# Substitutions in an antibody Fv against a T9SS type A sorting domain-containing protein

The target is a bacterial T9SS type A sorting domain-containing protein.

Target sequence: NDKESRLSVYPSFVDHEVNIKGIPQTDSPTKIYIFNSSGEVLYIKEVYDNKQITVDCSGFNAGVYFVKVVSGNISMSERFIKK

Starting Fv, numbered sequentially along each chain: VH: EVQLVESGGGLVQPGGSLRLSCAASGFPFDLAGMNWVRQAPGKGLEWVGEIKSWLVKYTTHYAESVKGRFTISRDDSKNSLYLQMNSLKTEDTAVYYCARIGRPPIGERGKFDHSSPWGQGTTVTVSS VL: DIVMTQTPLSLSVTPGQPASISCKSSQSLLRDFQIIGLNWVLQKPGQSPQRLIYEVSNRDSGVPDRFSGSGSGTDFTLKISRVEAEDVGVYYCMQTRSNVTFGQGTKLEIK

Co-folded model of the target and the binder:
Amino acid sequence: NDKESRLSVYPSFVDHEVNIKGIPQTDSPTKIYIFNSSGEVLYIKEVYDNKQITVDCSGFNAGVYFVKVVSGNISMSERFIKK
Amino acid sequence: EVQLVESGGGLVQPGGSLRLSCAASGFPFDLAGMNWVRQAPGKGLEWVGEIKSWLVKYTTHYAESVKGRFTISRDDSKNSLYLQMNSLKTEDTAVYYCARIGRPPIGERGKFDHSSPWGQGTTVTVSS
Amino acid sequence: DIVMTQTPLSLSVTPGQPASISCKSSQSLLRDFQIIGLNWVLQKPGQSPQRLIYEVSNRDSGVPDRFSGSGSGTDFTLKISRVEAEDVGVYYCMQTRSNVTFGQGTKLEIK
Repeated sequence: NDKESRLSVYPSFVDHEVNIKGIPQTDSPTKIYIFNSSGEVLYIKEVYDNKQITVDCSGFNAGVYFVKVVSGNISMSERFIKK
Repeated sequence: EVQLVESGGGLVQPGGSLRLSCAASGFPFDLAGMNWVRQAPGKGLEWVGEIKSWLVKYTTHYAESVKGRFTISRDDSKNSLYLQMNSLKTEDTAVYYCARIGRPPIGERGKFDHSSPWGQGTTVTVSS
Repeated sequence: DIVMTQTPLSLSVTPGQPASISCKSSQSLLRDFQIIGLNWVLQKPGQSPQRLIYEVSNRDSGVPDRFSGSGSGTDFTLKISRVEAEDVGVYYCMQTRSNVTFGQGTKLEIK
């Protein structure tokens, strides 16, 4: 149950790309946000049928980043480190 | 076109209260951390405080000089930022700016971000 | 509280000559692997502040390439390779590593 309800973000130490898996499928569009420790949003994407996506992080500065996924009433969060 | 427009400034006596507003347009306001910065006559810029976006639970931070007296809030449905100023002192006399302070976004948001917009300011005078 | 100290506080420059403004922070501005939250802001006479440089050396859109930023750790510099009349105003360094603090400002005037 925890495994099925959790967002998976990998790898934990990102060179170029981060993968986001476990994106919920609801009747509502799903919004995916990536933001830094200061709360600045670096990436927004709206998806409808994707269970996972890959995001190009080559332009991100090194640091800690947070992934938030919102779909209807469902909200999930995870984090990764950009080298 | 990105705009920030402050309003609500005026003349107030020491010990009084005043509420400033900042109307935002041209960017996704709900995703932006917002700031108040003030400038006393003939002086430099002084940060007043910030309020983060809903993504980081609207966390607020304040300069020591205003803690306990000023409260920053926002209404994302109205694209508005507010500064409630209580127990005003003569040293609070300044032009007050709202600003989005931060790095430009990278990726799909780039065309809506004007790096670091500042409003035109609204003047608060605290005097007997 | 990170204190930002600018030198000089006033600068008078002949048009076409270079200018250099120094900013020193009381603590290292290095954050999260190598993010440096040092910015330069210009306030032209009668205008609102506007950012020129973010993260030490990156020019904002529309900022002429005669403006350049450099530095690391606690020591930062803004350079104008050839000063023009439109460059007059007060320049502030601004850190965003821990809350926000500004330097005292450097007033640039044309000689």

Every structure and every effect on binding described here is a computational prediction, not a measurement.

## Variant 1: H:L31F, H:I106Q, L:R31Y

The starting Fv is the first template, with H: and L: marking its heavy and light chains; target residues carry no prefix. H:L31 rests against Y33, V41 and I44, H:I106 touches L42, and L:R31 hydrogen-bonds to S38. Where these become phenylalanine, glutamine and tyrosine, predicted affinity falls sharply.

No reliable bound arrangement emerges, so contacts cannot show which substitution is responsible. The template stays.

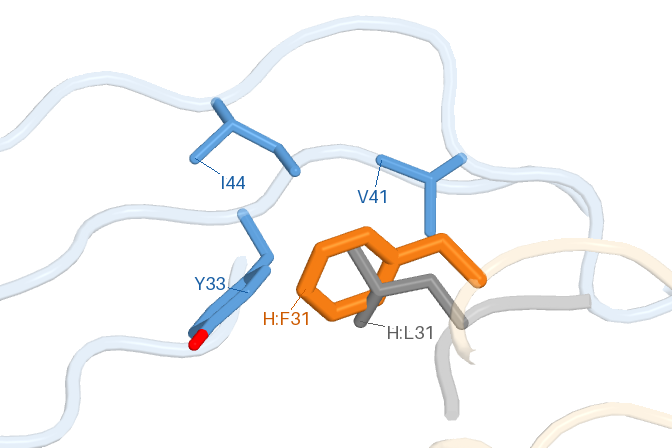
H:L31F beside Y33, V41 and I44, with the old side chain gray, the new one orange and target residues blue. Only one of the repeated predictions is pictured each time, with dashes for its possible hydrogen bonds; the discussion ignores those that don't recur across predictions.

## Variant 2: L:D32L

L:D32, in CDR-L1, hydrogen-bonds to S37. With leucine there, the modelled complex seems about as tightly bound.

The leucine lies against G63, while neighboring L:F33 loses G63 and I81. The new packing may offset the lost contacts. The substitution is not kept.

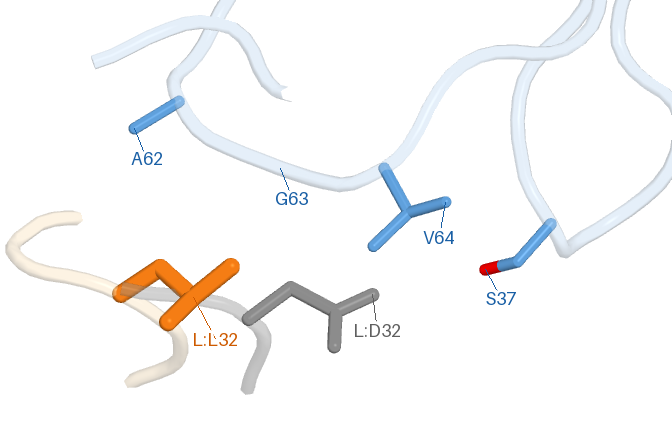
L:D32L with target S37, A62, G63 and V64.

## Variant 3: H:L31Y, L:D32N, L:F33T

H:L31 contacts Y33, V41 and I44, L:D32 bonds to S37, and L:F33 covers A62, G63 and I81. The calculations indicate that replacing them with tyrosine, asparagine and threonine disfavors complex formation.

The Fv cannot be placed with confidence, which leaves the cause open. The template is unchanged.

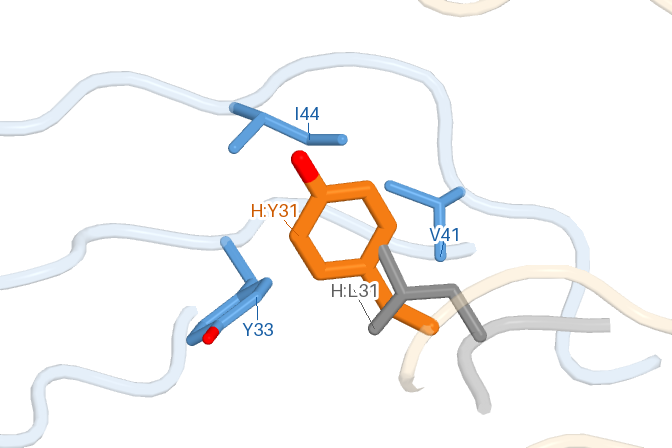
H:L31Y with target Y33, V41 and I44.

## Variant 4: H:I106L, H:R109K, L:F33T

In CDR-H3, H:I106 touches L42 and H:R109 touches I44, while the L:F33 ring sits on A62, G63 and I81. In the variant carrying leucine, lysine and threonine, the predicted interaction is strengthened.

H:L106 still meets L42, H:K109 has no lasting contact, and L:T33 hydrogen-bonds to the A62 backbone. A small polar residue may suit this target loop better than a ring, although L:F33T was also in the weaker variant 3 and cannot be credited alone. This becomes the template.

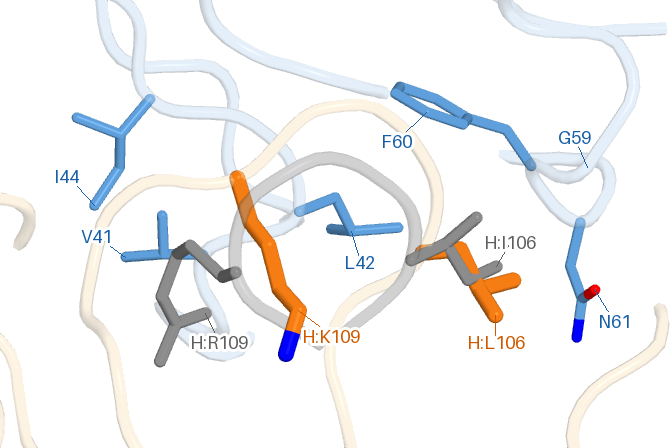
H:I106L and H:R109K with target residues including V41, L42 and I44.

## Variant 5: H:K109R, L:D32S, L:Q34G

In the new template, H:K109 has no steady partner and L:D32 bonds to S37. L:Q34 lies against N61 and A62 and hydrogen-bonds to the A62 backbone. Where arginine, serine and glycine replace them, computed affinity drops.

None of the new residues holds a contact, and L:T33 loses its bond to A62. Shortening two CDR-L1 side chains probably loosens that loop's grip. Variant 4 remains the template.

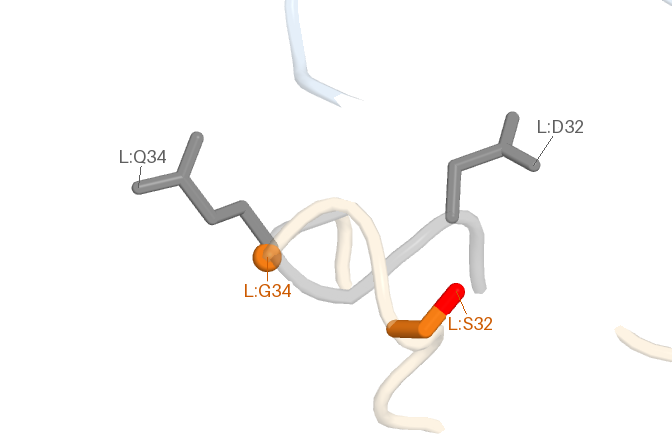
L:D32S and L:Q34G, with the old binder laid onto the new pose and no target residue close enough to draw.

## Variant 6: H:W54Y, H:L106I, L:Q34G

H:W54, in CDR-H2, spans the strand residues Y33, K68 and V70. H:L106 touches L42, and L:Q34 engages N61 and A62. With tyrosine, isoleucine and glycine in their places, the predicted complex seems much more loosely bound.

There is no trustworthy pose to inspect. Shrinking contact residues in both chains may remove too much support at once. Nothing is carried forward.

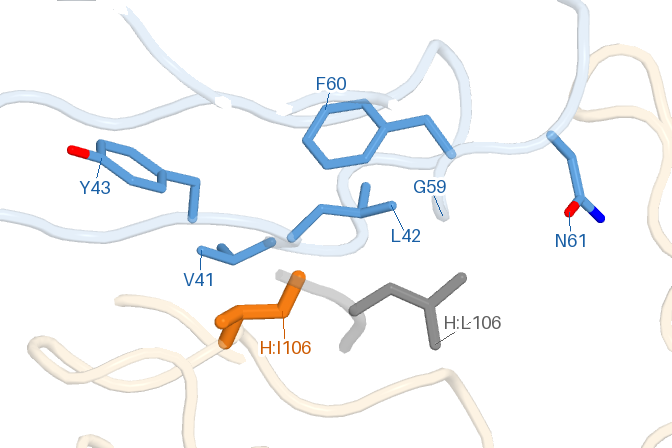
H:L106I near target V41, L42 and Y43, with the variant laid onto the template's pose.

## Variant 7: H:R103K, H:P105V, L:Q34G

H:R103 lies along E40 and hydrogen-bonds to it through its own backbone. H:P105 touches V41, and L:Q34 holds N61 and A62. The calculations indicate that lysine, valine and glycine here disfavor binding.

H:K103 only grazes E40, H:V105 loses V41, and L:G34 scarcely reaches N61. Losing proline's rigidity could also unsettle CDR-H3, but all three sites give up contact, so any could contribute. The template stays.

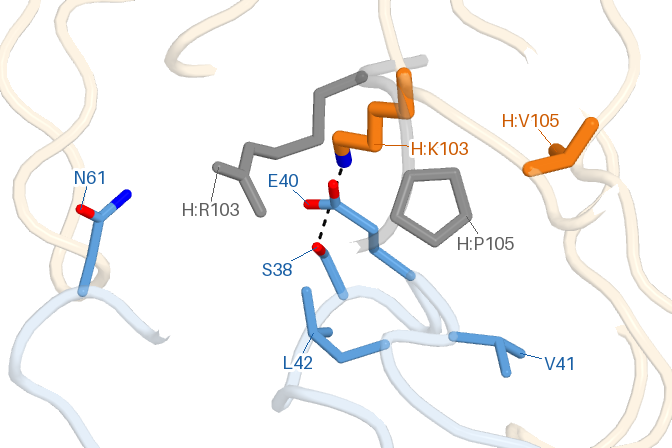
H:R103K and H:P105V with target residues including E40 and V41.

## Variant 8: H:W54F, H:E108G, L:Q34G

H:W54 covers Y33, K68 and V70, H:E108 brushes I44, and L:Q34 contacts N61 and A62. In the variant with phenylalanine and two glycines, the modelled interaction is weakened.

The smaller ring keeps Y33 and K68 but misses V70, and H:G108 still brushes I44. L:G34 has no stable contact, and L:T33 trades its A62 bond for one from its backbone to N61. Every variant containing L:Q34G has fared worse, which suggests the glutamine matters, though none changes it alone. The template is retained.

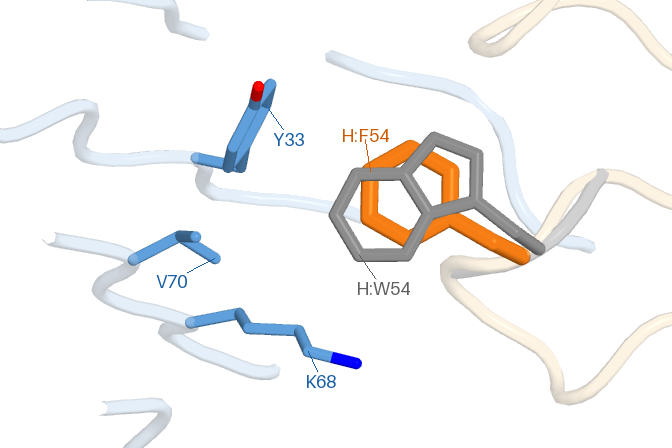
H:W54F with target Y33, K68 and V70.

## Variant 9: L:T33D

L:T33 hydrogen-bonds to the A62 backbone. Where aspartate replaces it, this binder's predicted affinity climbs.

L:D33 now hydrogen-bonds to N36. A carboxylate is a good acceptor for an asparagine amide, and that pairing may outweigh repulsion from nearby E40. Here the gain belongs to a single substitution, and the variant becomes the template.

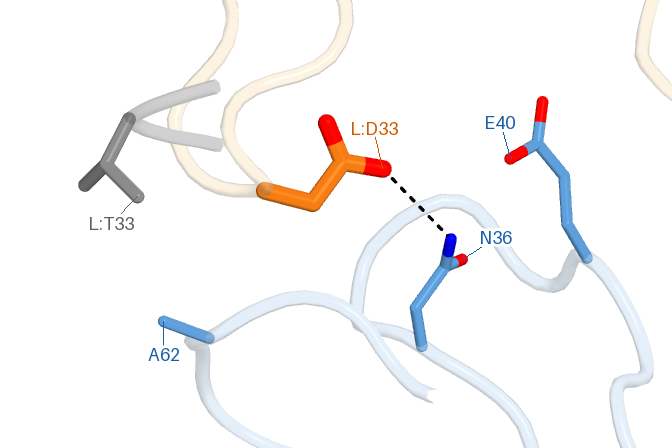
L:T33D with target N36, E40 and A62, the old binder laid onto the new pose.

## Variant 10: H:L31F, H:R103K, H:G107S

H:L31, in CDR-H1, now touches Y33 and V41, H:R103 engages E40, and H:G107 skims I44. With phenylalanine, lysine and serine, the computed complex seems far more loosely bound.

The contacts do not explain so large a loss. H:F31 reaches Y33, V41 and I44, H:K103 keeps both the packing and the backbone bond to E40, and H:S107 loses only a marginal touch. Touching more of the target need not mean fitting it better. Variant 9 remains the template.

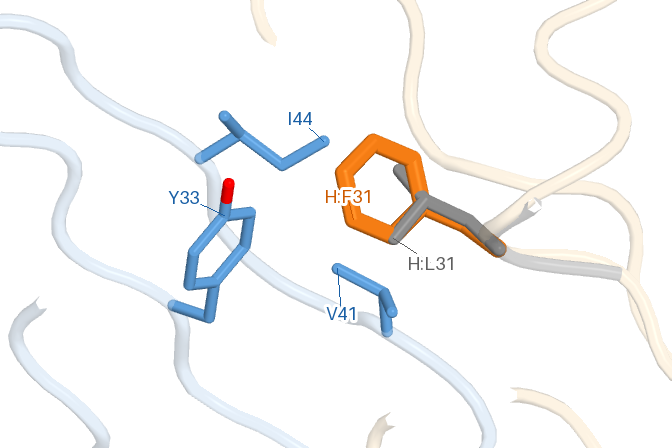
H:L31F with target Y33, V41 and I44.

## Variant 11: H:K52V, H:L106G, L:D33N

H:K52 lightly touches S38, H:L106 rests on L42, and L:D33 bonds to N36. The calculations indicate that valine, glycine and asparagine strongly disfavor complex formation.

H:V52 has no regular partner, H:G106 merely skims V41 through I44, and L:N33 just reaches A62. L:R31 also loses a salt bridge to E40. Lost hydrophobic packing and lost polar bonds probably both contribute. The template is unchanged.

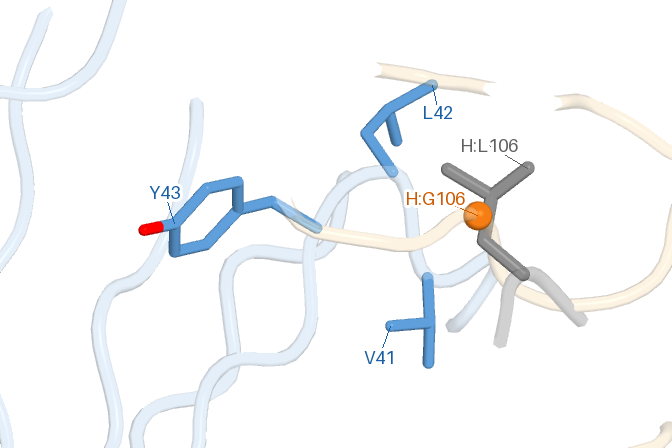
H:L106G with target V41, L42 and Y43.

## Variant 12: H:L31R, H:G102K, H:E108A

H:L31 sits on Y33 and V41, while H:G102 and H:E108 make glancing contact with E40 and I44, respectively. In the variant with arginine, lysine and alanine, the predicted interaction is greatly weakened.

The bound geometry is too uncertain to read. Charge on a hydrophobic patch, or a long side chain replacing glycine, could each be costly. None of these is kept.

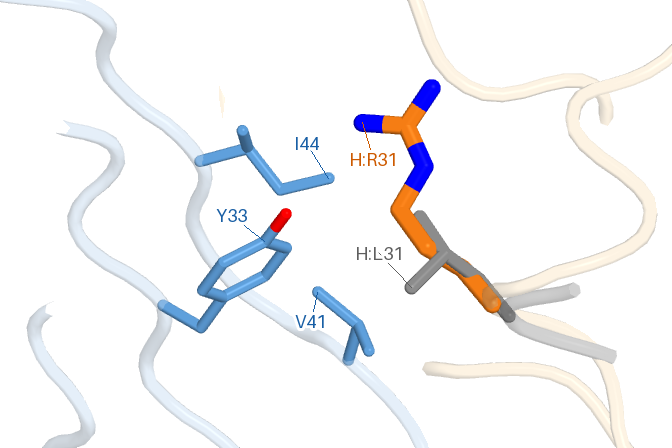
H:L31R with target Y33, V41 and I44.

## Variant 13: H:S53N, H:K57D, H:L106I

H:S53 grazes G39, H:K57 has no consistent contact, and H:L106 touches L42. Where asparagine, aspartate and isoleucine are introduced, expected affinity rises.

H:N53 hydrogen-bonds to the G39 backbone, H:I106 spreads across V41, L42 and Y43, and H:V56 gains S38. H:D57 still has no steady partner. Asparagine's longer reach and the broader packing may outweigh two lost hydrogen bonds, H:R103 to E40 and L:D33 to N36. The substitutions cannot be credited separately, and all three enter the template.

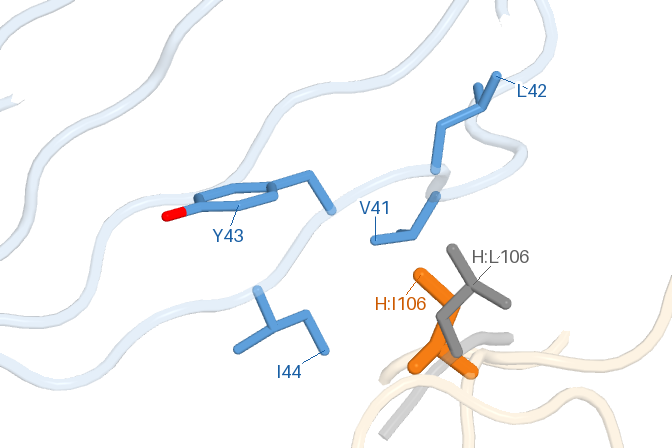
H:L106I with target V41, L42, Y43 and I44.

## Variant 14: H:N53S, H:L55V, H:R103Y

H:N53 bonds to G39, H:L55 nestles against Y33, F35 and K68, and H:R103 lies on E40. With serine, valine and tyrosine, the modelled complex seems much less tightly bound.

The Fv shifts on the target. H:S53 and H:Y103 hardly reach their former partners, H:V56 loses S38, and H:I106 loses L42. H:V55 meets F35 and V41 and bonds through its backbone to K68. Other contacts appear (H:K52 with S38, H:P105 with V41, H:G110 with L42), but apparently do not make up for the disturbed fit. The template stays.

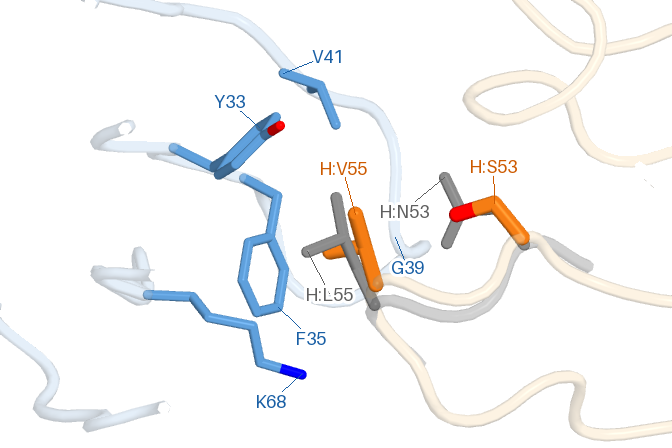
H:L55V and H:N53S with target Y33, F35, G39, V41 and K68.

## Variant 15: H:F112Y

H:F112, in CDR-H3, only brushes V41. The calculations indicate that tyrosine is roughly neutral toward complex formation.

H:Y112 makes no persistent contact, so its added hydroxyl probably has little to gain or disrupt. The template keeps phenylalanine.

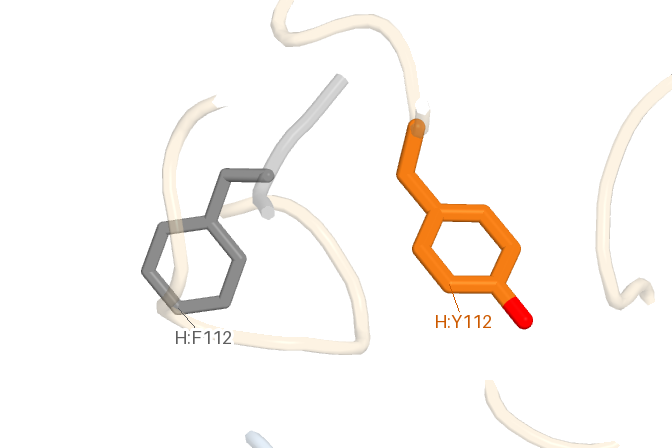
H:F112Y, with the old binder laid onto the new pose and no target residue near enough to show.

## Variant 16: H:W54Y

H:W54 lies across Y33, K68 and V70. In the tyrosine variant, the predicted interaction is severely weakened.

H:Y54 hydrogen-bonds to Y33 but gives up the tryptophan's packing, and H:L55 loses K68. One hydrogen bond seems a poor exchange for the broad indole surface, a reading consistent with the smaller rings in variants 6 and 8. Tryptophan stays.

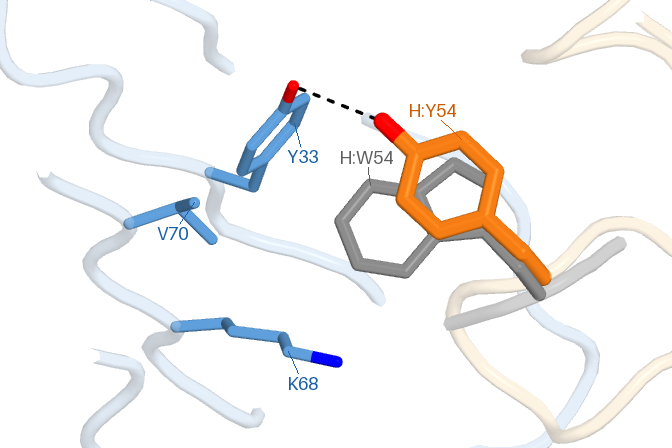
H:W54Y with target Y33, K68 and V70.

## What this target wants from a binder

Variant 13 is the best overall and is predicted to bind far better than the start. It differs by H:S53N, H:K57D, H:R109K and L:F33D, with H:106 back at isoleucine.

Final Fv: VH: EVQLVESGGGLVQPGGSLRLSCAASGFPFDLAGMNWVRQAPGKGLEWVGEIKNWLVDYTTHYAESVKGRFTISRDDSKNSLYLQMNSLKTEDTAVYYCARIGRPPIGEKGKFDHSSPWGQGTTVTVSS VL: DIVMTQTPLSLSVTPGQPASISCKSSQSLLRDDQIIGLNWVLQKPGQSPQRLIYEVSNRDSGVPDRFSGSGSGTDFTLKISRVEAEDVGVYYCMQTRSNVTFGQGTKLEIK

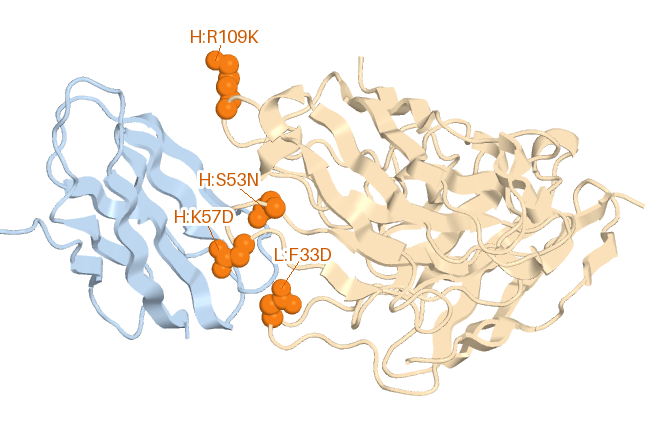
The whole final complex, with the target pale blue, the binder pale orange and side chains that differ from the start as orange spheres.

In this confidently modelled interface, the predictions favor hydrophobic cover of the target's strands: tryptophan at H:54 over Y33, K68 and V70, with H:L55 and H:V56 beside it on F35 and H:L31 on Y33. At H:106 they favor a branched aliphatic residue against L42, and both leucine and isoleucine appear in improved variants.

Against the target's loops, they favor polar side chains: H:N53 at G39, H:R103 and L:R31 at E40, and probably L:Q34 near N61 and A62. Aspartate is preferred to threonine at L:33, although in the final complex it bonds through its backbone to N61 and no longer to N36.

The clearest thing to avoid is tyrosine at H:54. The predictions also argue against aromatic residues or arginine at H:31, glycine at L:34 or H:106, and lysine or tyrosine at H:103, though these are less certain because each was tried only alongside other substitutions.